# Designing a minibinder against GrpE, substitution by substitution

The target is protein GrpE from Bacillota: MKKTQPHASDIPEEQIVREVDVQDPSATDSKTAQDSANEPKLEGPTAEELADPTLIFQENLAVREQELADLSEKYLRLAAEYDNFRRRTQKEKESLYTDSITTVVKEWLPVLDSLDRAVQTVAAVSDDSVKSIAEGVELIKKQAVDAMARLNVSEIDCLGQTFDPNLAEAVMHIEDDSVAASTVIEVFQKGYTRGDKVIRHSLVKVAN

The starting design is an 80-residue minibinder: MPIPESPEEQYEYYKRLSESLSTEEFFEVVQEDAEARARSSPPGSPRAALLLYLAGVLARAIAILRRMRRLRRRIFGRRR

Backbone model:
């Protein structure tokens, strides 16, 4: 698939005689390809080939066509190498973005834990100054939860449900005849998922 | 800038700020208010202790927001 642009200028009238003034003007031609195509492999034009202007023209055309083919091949190889680099770089960028999101989410979890604790600590306080700040903290917690939800991060809802070791880690185990076996009766630390992935397991108290 | 005079006015003030400020700016306002109220409370009082505790939680949240902004700049090349 090359875009062939033969040097379609005029018919070269160089010729010939070598006596010919070879083609074009010369200076340009003598600078360019002479060292690549003609000099070492001029093998052998027969006497007929040297004397026939049509044959000389056809040989020059063939050399240019080969040069265009070689350049096209180099271009296609470079284009493929560049496309491979672009794909690899884009994949690395996507992976870095995903890792960065996970890192930021993990950094936020202790803050969410602290906001939850702060809200609980001040829930019964009636002091107006503390209540005023607690209202700001509640709004902050809501913003943080909403931001996590936009990142597909949600709490693991396990209180009152059967213990699931894929979602929770039991750090305390008691007997309590009022509940079914392996029931989560307290959540010491909320766990979180992002999509299908568990970012952090809940830390729970389980009753038999 | 008018200072809210009642708890209900304080809530509506924060609500408006939370809708108009960036997240970091809003967290900073609440943190600074908590610290100011702690300074006008008796030293060592339960009120001062609770207000400083809340301010500390907000300081950690702000530090995380700043780290997230720096991380985004490094990955996407933005400078803000």

The site is a helical surface running from about K93 to L151 of the target. It mixes hydrophobic residues, such as V104, W108, I133 and I140, with polar and charged ones, such as E107, S114 and Q143. The binder meets it with three helices. All the complexes here are modeled, so every contact and binding outcome is a prediction, not a measurement.

Each mutant is made from, and compared with, the current lead, which at first is the starting design.

## M68L

Q: Binder M68, on helix 3, rests against target V104. What happens with leucine in its place?

A: Predicted affinity stays about the same, and the lead is unchanged. L68 still meets target V104, while binder I64 gains target V111 and binder L71 loses target S100. Either hydrophobic side chain seems to suit this spot.

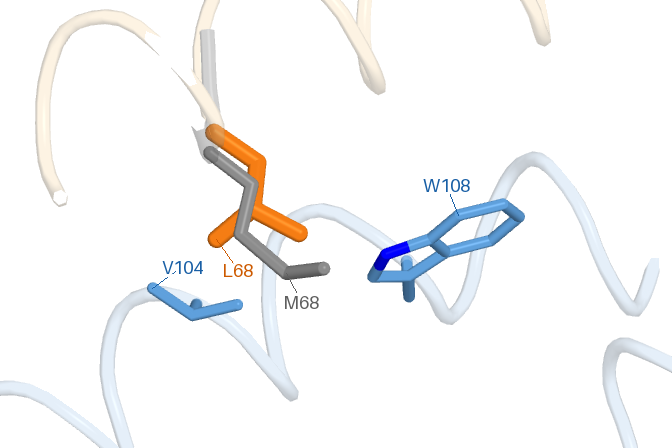
M68L near target V104 and W108, with the old side chain in gray, the new one in orange and target residues in blue. Throughout, dashed lines are the polar contacts of just the one model drawn; the text follows the consensus of the predictions, so the two can differ.

## F26L, V57I and I75V

Q: Binder F26, on helix 2, covers target L139 and I140. On helix 3, V57 meets target S114 and L115, and I75 grazes target L96 and S100. How do these three hydrophobic substitutions fare together?

A: The calculation disfavors the mutant. L26 keeps target L139 but loses I140, I57 holds the same partners, and V75 meets target Y97. Binder S18 also loses its backbone hydrogen bond to target Q143. Poorer coverage of I140 may matter, but no substitution can be singled out.

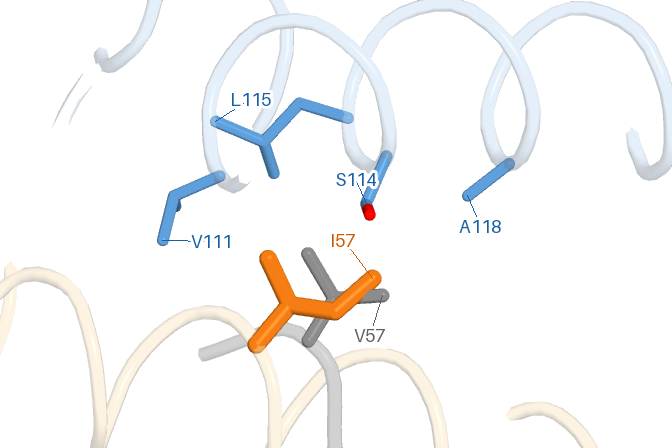
V57I beside target V111, S114, L115 and A118.

## L54K

Q: Binder L54, on helix 3, lies against target V122 and I133. What does lysine do here?

A: Predicted affinity falls sharply, and the model finds no reliable way to place the binder. A charged group among hydrophobic side chains would give up water without gaining a partner, which probably explains the loss.

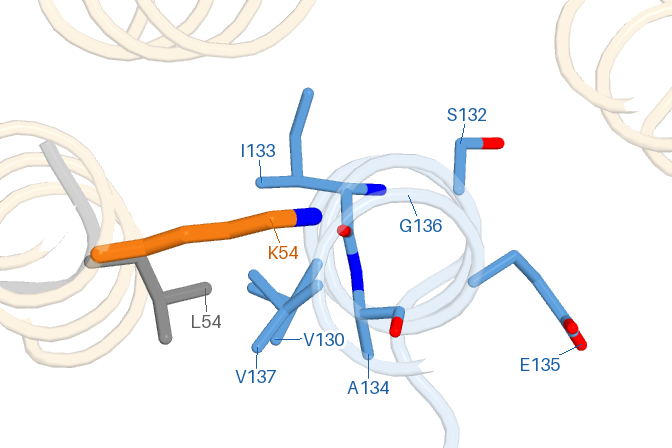
L54K, laid onto the earlier design's pose, with target V130 and S132 through V137.

## R37N

Q: Binder R37, on helix 2, hydrogen-bonds to target S129 and leans on both S129 and I133. How does asparagine compare?

A: Predicted affinity falls. N37 only brushes those residues, and binder D33 and A34 lose touch with target I133. Asparagine is polar too, but probably too short to supply arginine's reach and packing surface.

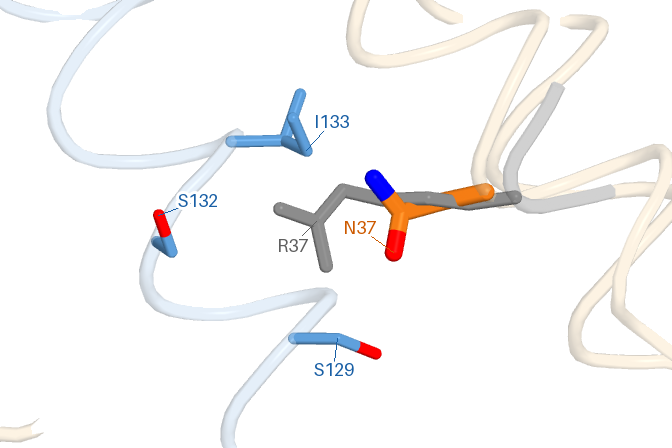
R37N near target S129, S132 and I133.

## F26Y, L65R and R67I

Q: Binder F26 covers target L139 and I140. On helix 3, L65 meets target W108, and R67 forms a salt bridge with target E107. What follows from tyrosine, arginine and isoleucine at these positions?

A: This mutant is strongly disfavored by the calculation, and its placement becomes uncertain. It adds a hydroxyl and a charge at hydrophobic contacts while removing the salt bridge's positive partner. Any of these could be responsible.

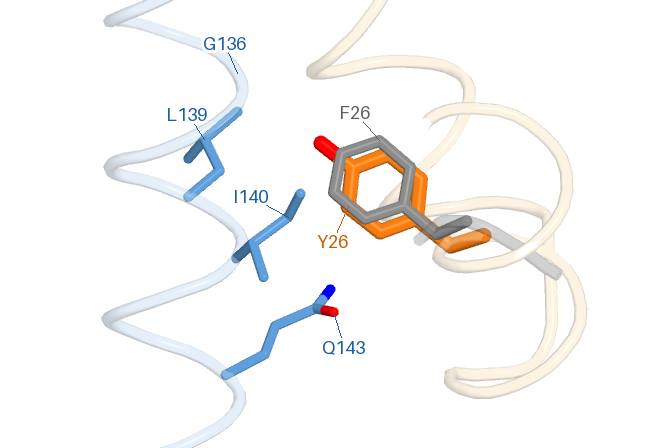
F26Y with target G136, L139, I140 and Q143.

## Y53H

Q: Binder Y53, on helix 3, sits against target A118. What is the effect of a different ring, histidine?

A: There is a large fall in predicted affinity. H53 makes no lasting contact, and binder L51 loses target V130. New hydrogen bonds, from binder T23 to target Q143 and binder R37 to target S132, do not compensate. The smaller, more polar ring probably cannot cover this surface as tyrosine does.

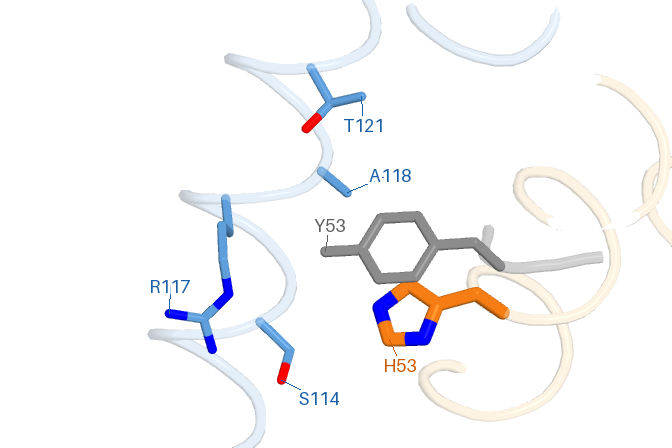
Y53H near target S114, R117, A118 and T121.

## Y11I, S18G and D33N

Q: On helix 1, binder Y11 meets target E135 and L139, and S18 has a backbone hydrogen bond to target Q143. On helix 2, D33 touches target I133. What happens when all three change?

A: Predicted affinity drops steeply. I11 keeps only target E135, G18 scarcely reaches Q143, and N33 has no regular partner. Binder Q10 and Y14 lose contacts too, although helix 2 gains some. Helix 1 may be loosening, since glycine tends to destabilize helices, but the individual effects are unresolved.

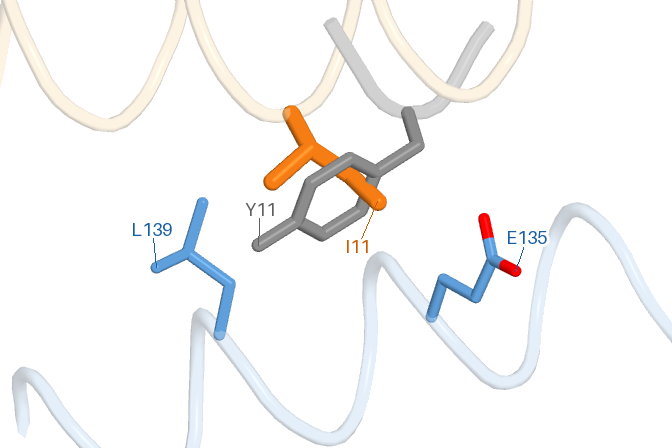
Y11I beside target E135 and L139.

## A34S

Q: Binder A34, on helix 2, touches target I133. What does adding a hydroxyl do?

A: The calculation favors it, and this mutant becomes the current lead. S34 itself makes no steady contact. Elsewhere, binder T23 gains a hydrogen bond to target R150 and binder P7 meets target S132, while binder R37 loses its hydrogen bond to target S129. The binder may be settling differently, but the local contacts do not explain the gain.

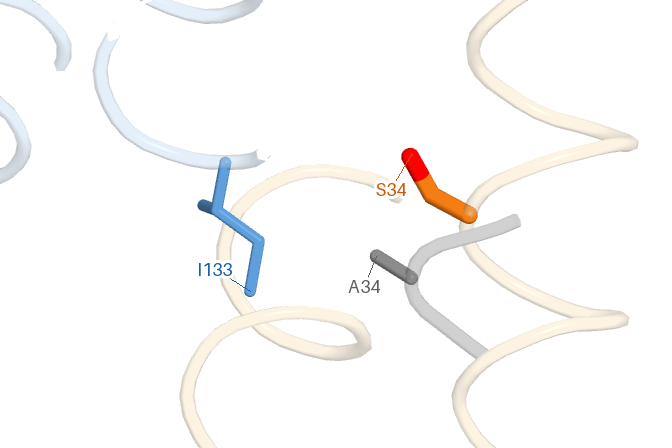
A34S near target I133.

## V30A, R73E and I75F

Q: In the current lead, binder V30 on helix 2 touches target I140. On helix 3, R73 has no regular partner, and I75 meets target K93, L96 and Y97. How does a mutant with a smaller residue, a reversed charge and an aromatic ring fare?

A: Predicted affinity rises, and all three substitutions are carried forward. A30 still touches target I140, and E73 stays clear of the target. F75 keeps isoleucine's partners and adds a backbone hydrogen bond to target K93. Binder F27 gains target W108 and binder A61 gains target V111, though binder P7 and F76 lose contacts. The broad ring may fit well, or alanine may let the helices sit closer; the credit belongs to the set.

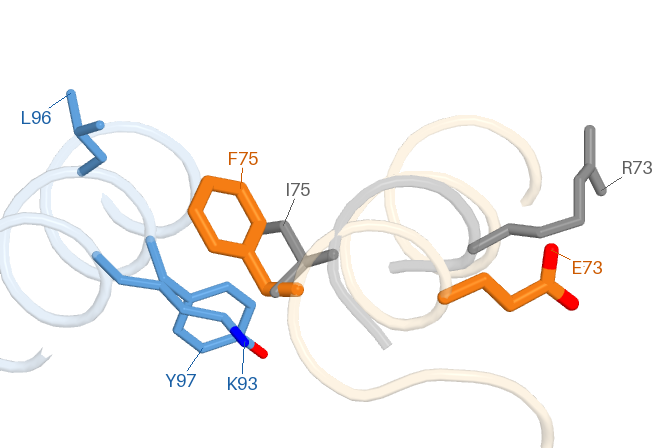
I75F and R73E, with target K93, L96 and Y97.

## A61G, M68L and L71I

Q: Along helix 3, binder A61 meets target W108 and V111, M68 now reaches target V104, M148 and L151, and L71 touches target S100. What comes of these three substitutions?

A: The calculation shows no clear preference, so the lead stays. G61 only grazes its partners, L68 loses target M148, and I71 adds target Y97. Small losses and gains may cancel.

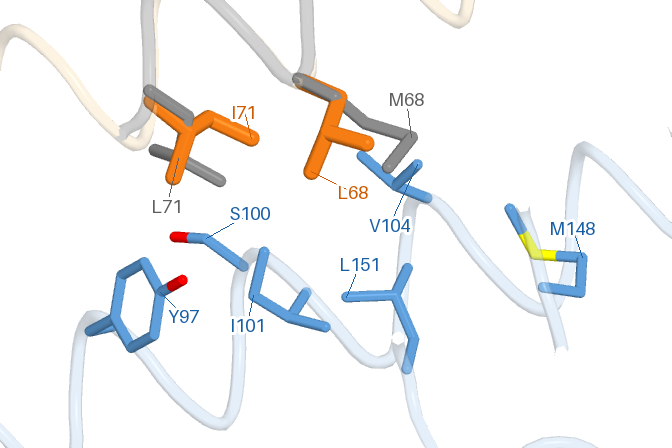
L71I and M68L among target Y97, S100, I101, V104, M148 and L151.

## E32A

Q: Binder E32, on helix 2, has no consistent target contact. What does alanine do there?

A: Predicted affinity is essentially unchanged, and the substitution is not kept. A32 makes no contact either, so the charge here probably matters little to the interface.

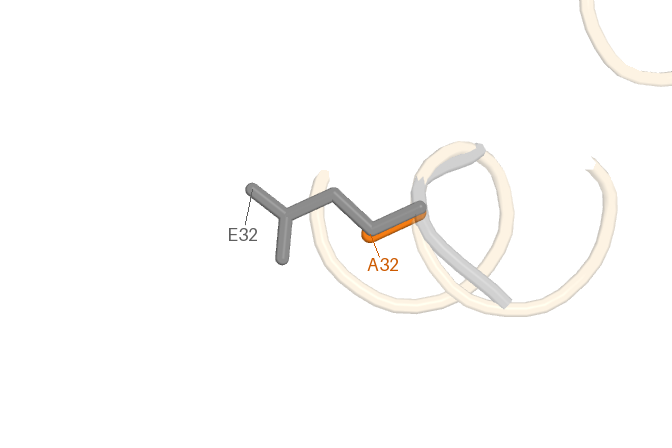
E32A, with no target residue close enough to be drawn.

## R72V

Q: Binder R72, on helix 3, lightly brushes target Y97. How does valine fare?

A: The mutant is disfavored by the calculation. V72 has no steady partner, although binder P7 gains target S132 and binder Y14 gains target I140. Arginine's charge or its tendency to form helices may contribute more than its light contact suggests.

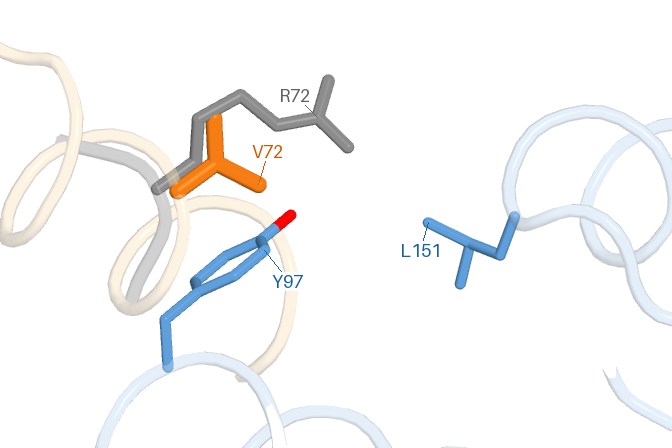
R72V near target Y97 and L151.

## R72M

Q: What about methionine in place of that same binder R72, at the edge of target Y97?

A: Predicted affinity falls here too. M72 does settle against target Y97, and binder M68 gains target I101, but binder F27 loses target I140. Methionine is long and suits helices, so the lost charge is the more plausible cause common to both mutants. No salt bridge is seen to support that inference.

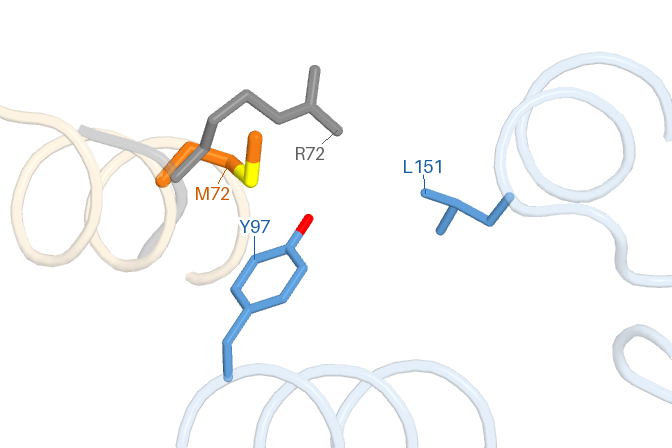
R72M near target Y97 and L151.

## L54Y

Q: In the current lead, binder L54 lies against target V137 and I140. What happens with tyrosine?

A: The calculation strongly disfavors it. Y54 keeps target V137 but loses I140, while binder Y53 loses target S114 and binder A61 loses target V111. Taken with L54K, this suggests a snug hydrophobic space that accepts longer, polar-tipped side chains poorly.

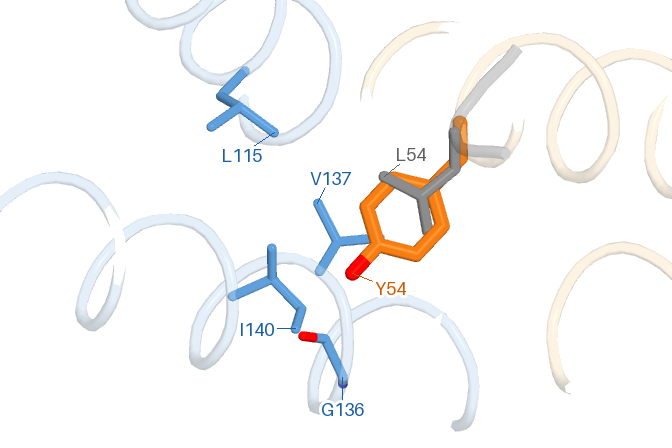
L54Y among target L115, G136, V137 and I140.

## T23Y

Q: Binder T23, on helix 2, hydrogen-bonds to target R150. What does the larger tyrosine do?

A: Predicted affinity holds about level, and the lead stays. Y23 keeps the hydrogen bond and spreads over target Q143, D146, A147 and R150. Helix 1 gains contacts too, but binder F27 loses target I140, which may offset the added surface.

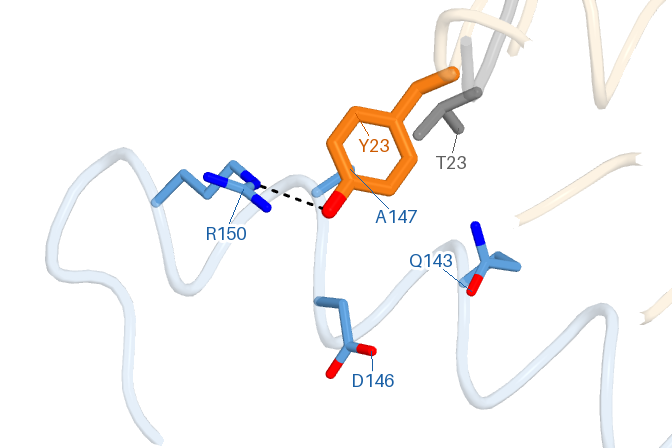
T23Y beside target Q143, D146, A147 and R150.

## The resulting design

The best design carries V30A, A34S, R73E and I75F. The calculation favors it over the start and models its interface with confidence.

Its sequence is: MPIPESPEEQYEYYKRLSESLSTEEFFEVAQEDSEARARSSPPGSPRAALLLYLAGVLARAIAILRRMRRLRERFFGRRR

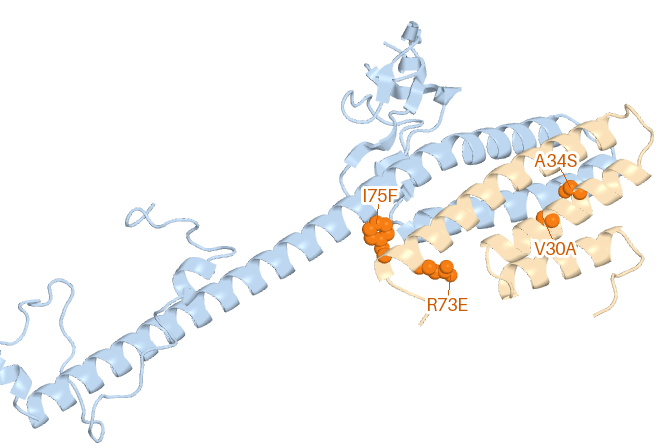
The whole final complex, with the target in pale blue, the binder in pale orange and side chains that differ from the start as orange spheres.

## What this target wants from a binder

The predictions favor a hydrophobic center. Binder F26, F27, A30, L54 and L58 gather around target I140, while A61, I64 and L65 meet target W108. The clearest preferences are leucine at binder 54 and tyrosine at 53, which in the final model covers target A118 and hydrogen-bonds to target S114 and R117.

Toward the end of helix 3, methionine or leucine at binder 68 suits target V104, and F75, favored together with A30 and E73, covers target K93, L96 and Y97. Polar contacts border the hydrophobic ones, with binder R67 paired to target E107 and binder T23 to target R150. Serine is favored over alanine at binder 34, and arginine over the alternatives tried at 37 and 72.

The calculations argue against charge or extra bulk at binder 54, a smaller polar ring at 53, and hydrophobic replacements at 72. Added contacts alone do not reliably raise predicted affinity, and mutants that give up a contact with target I140 fare no better than the lead.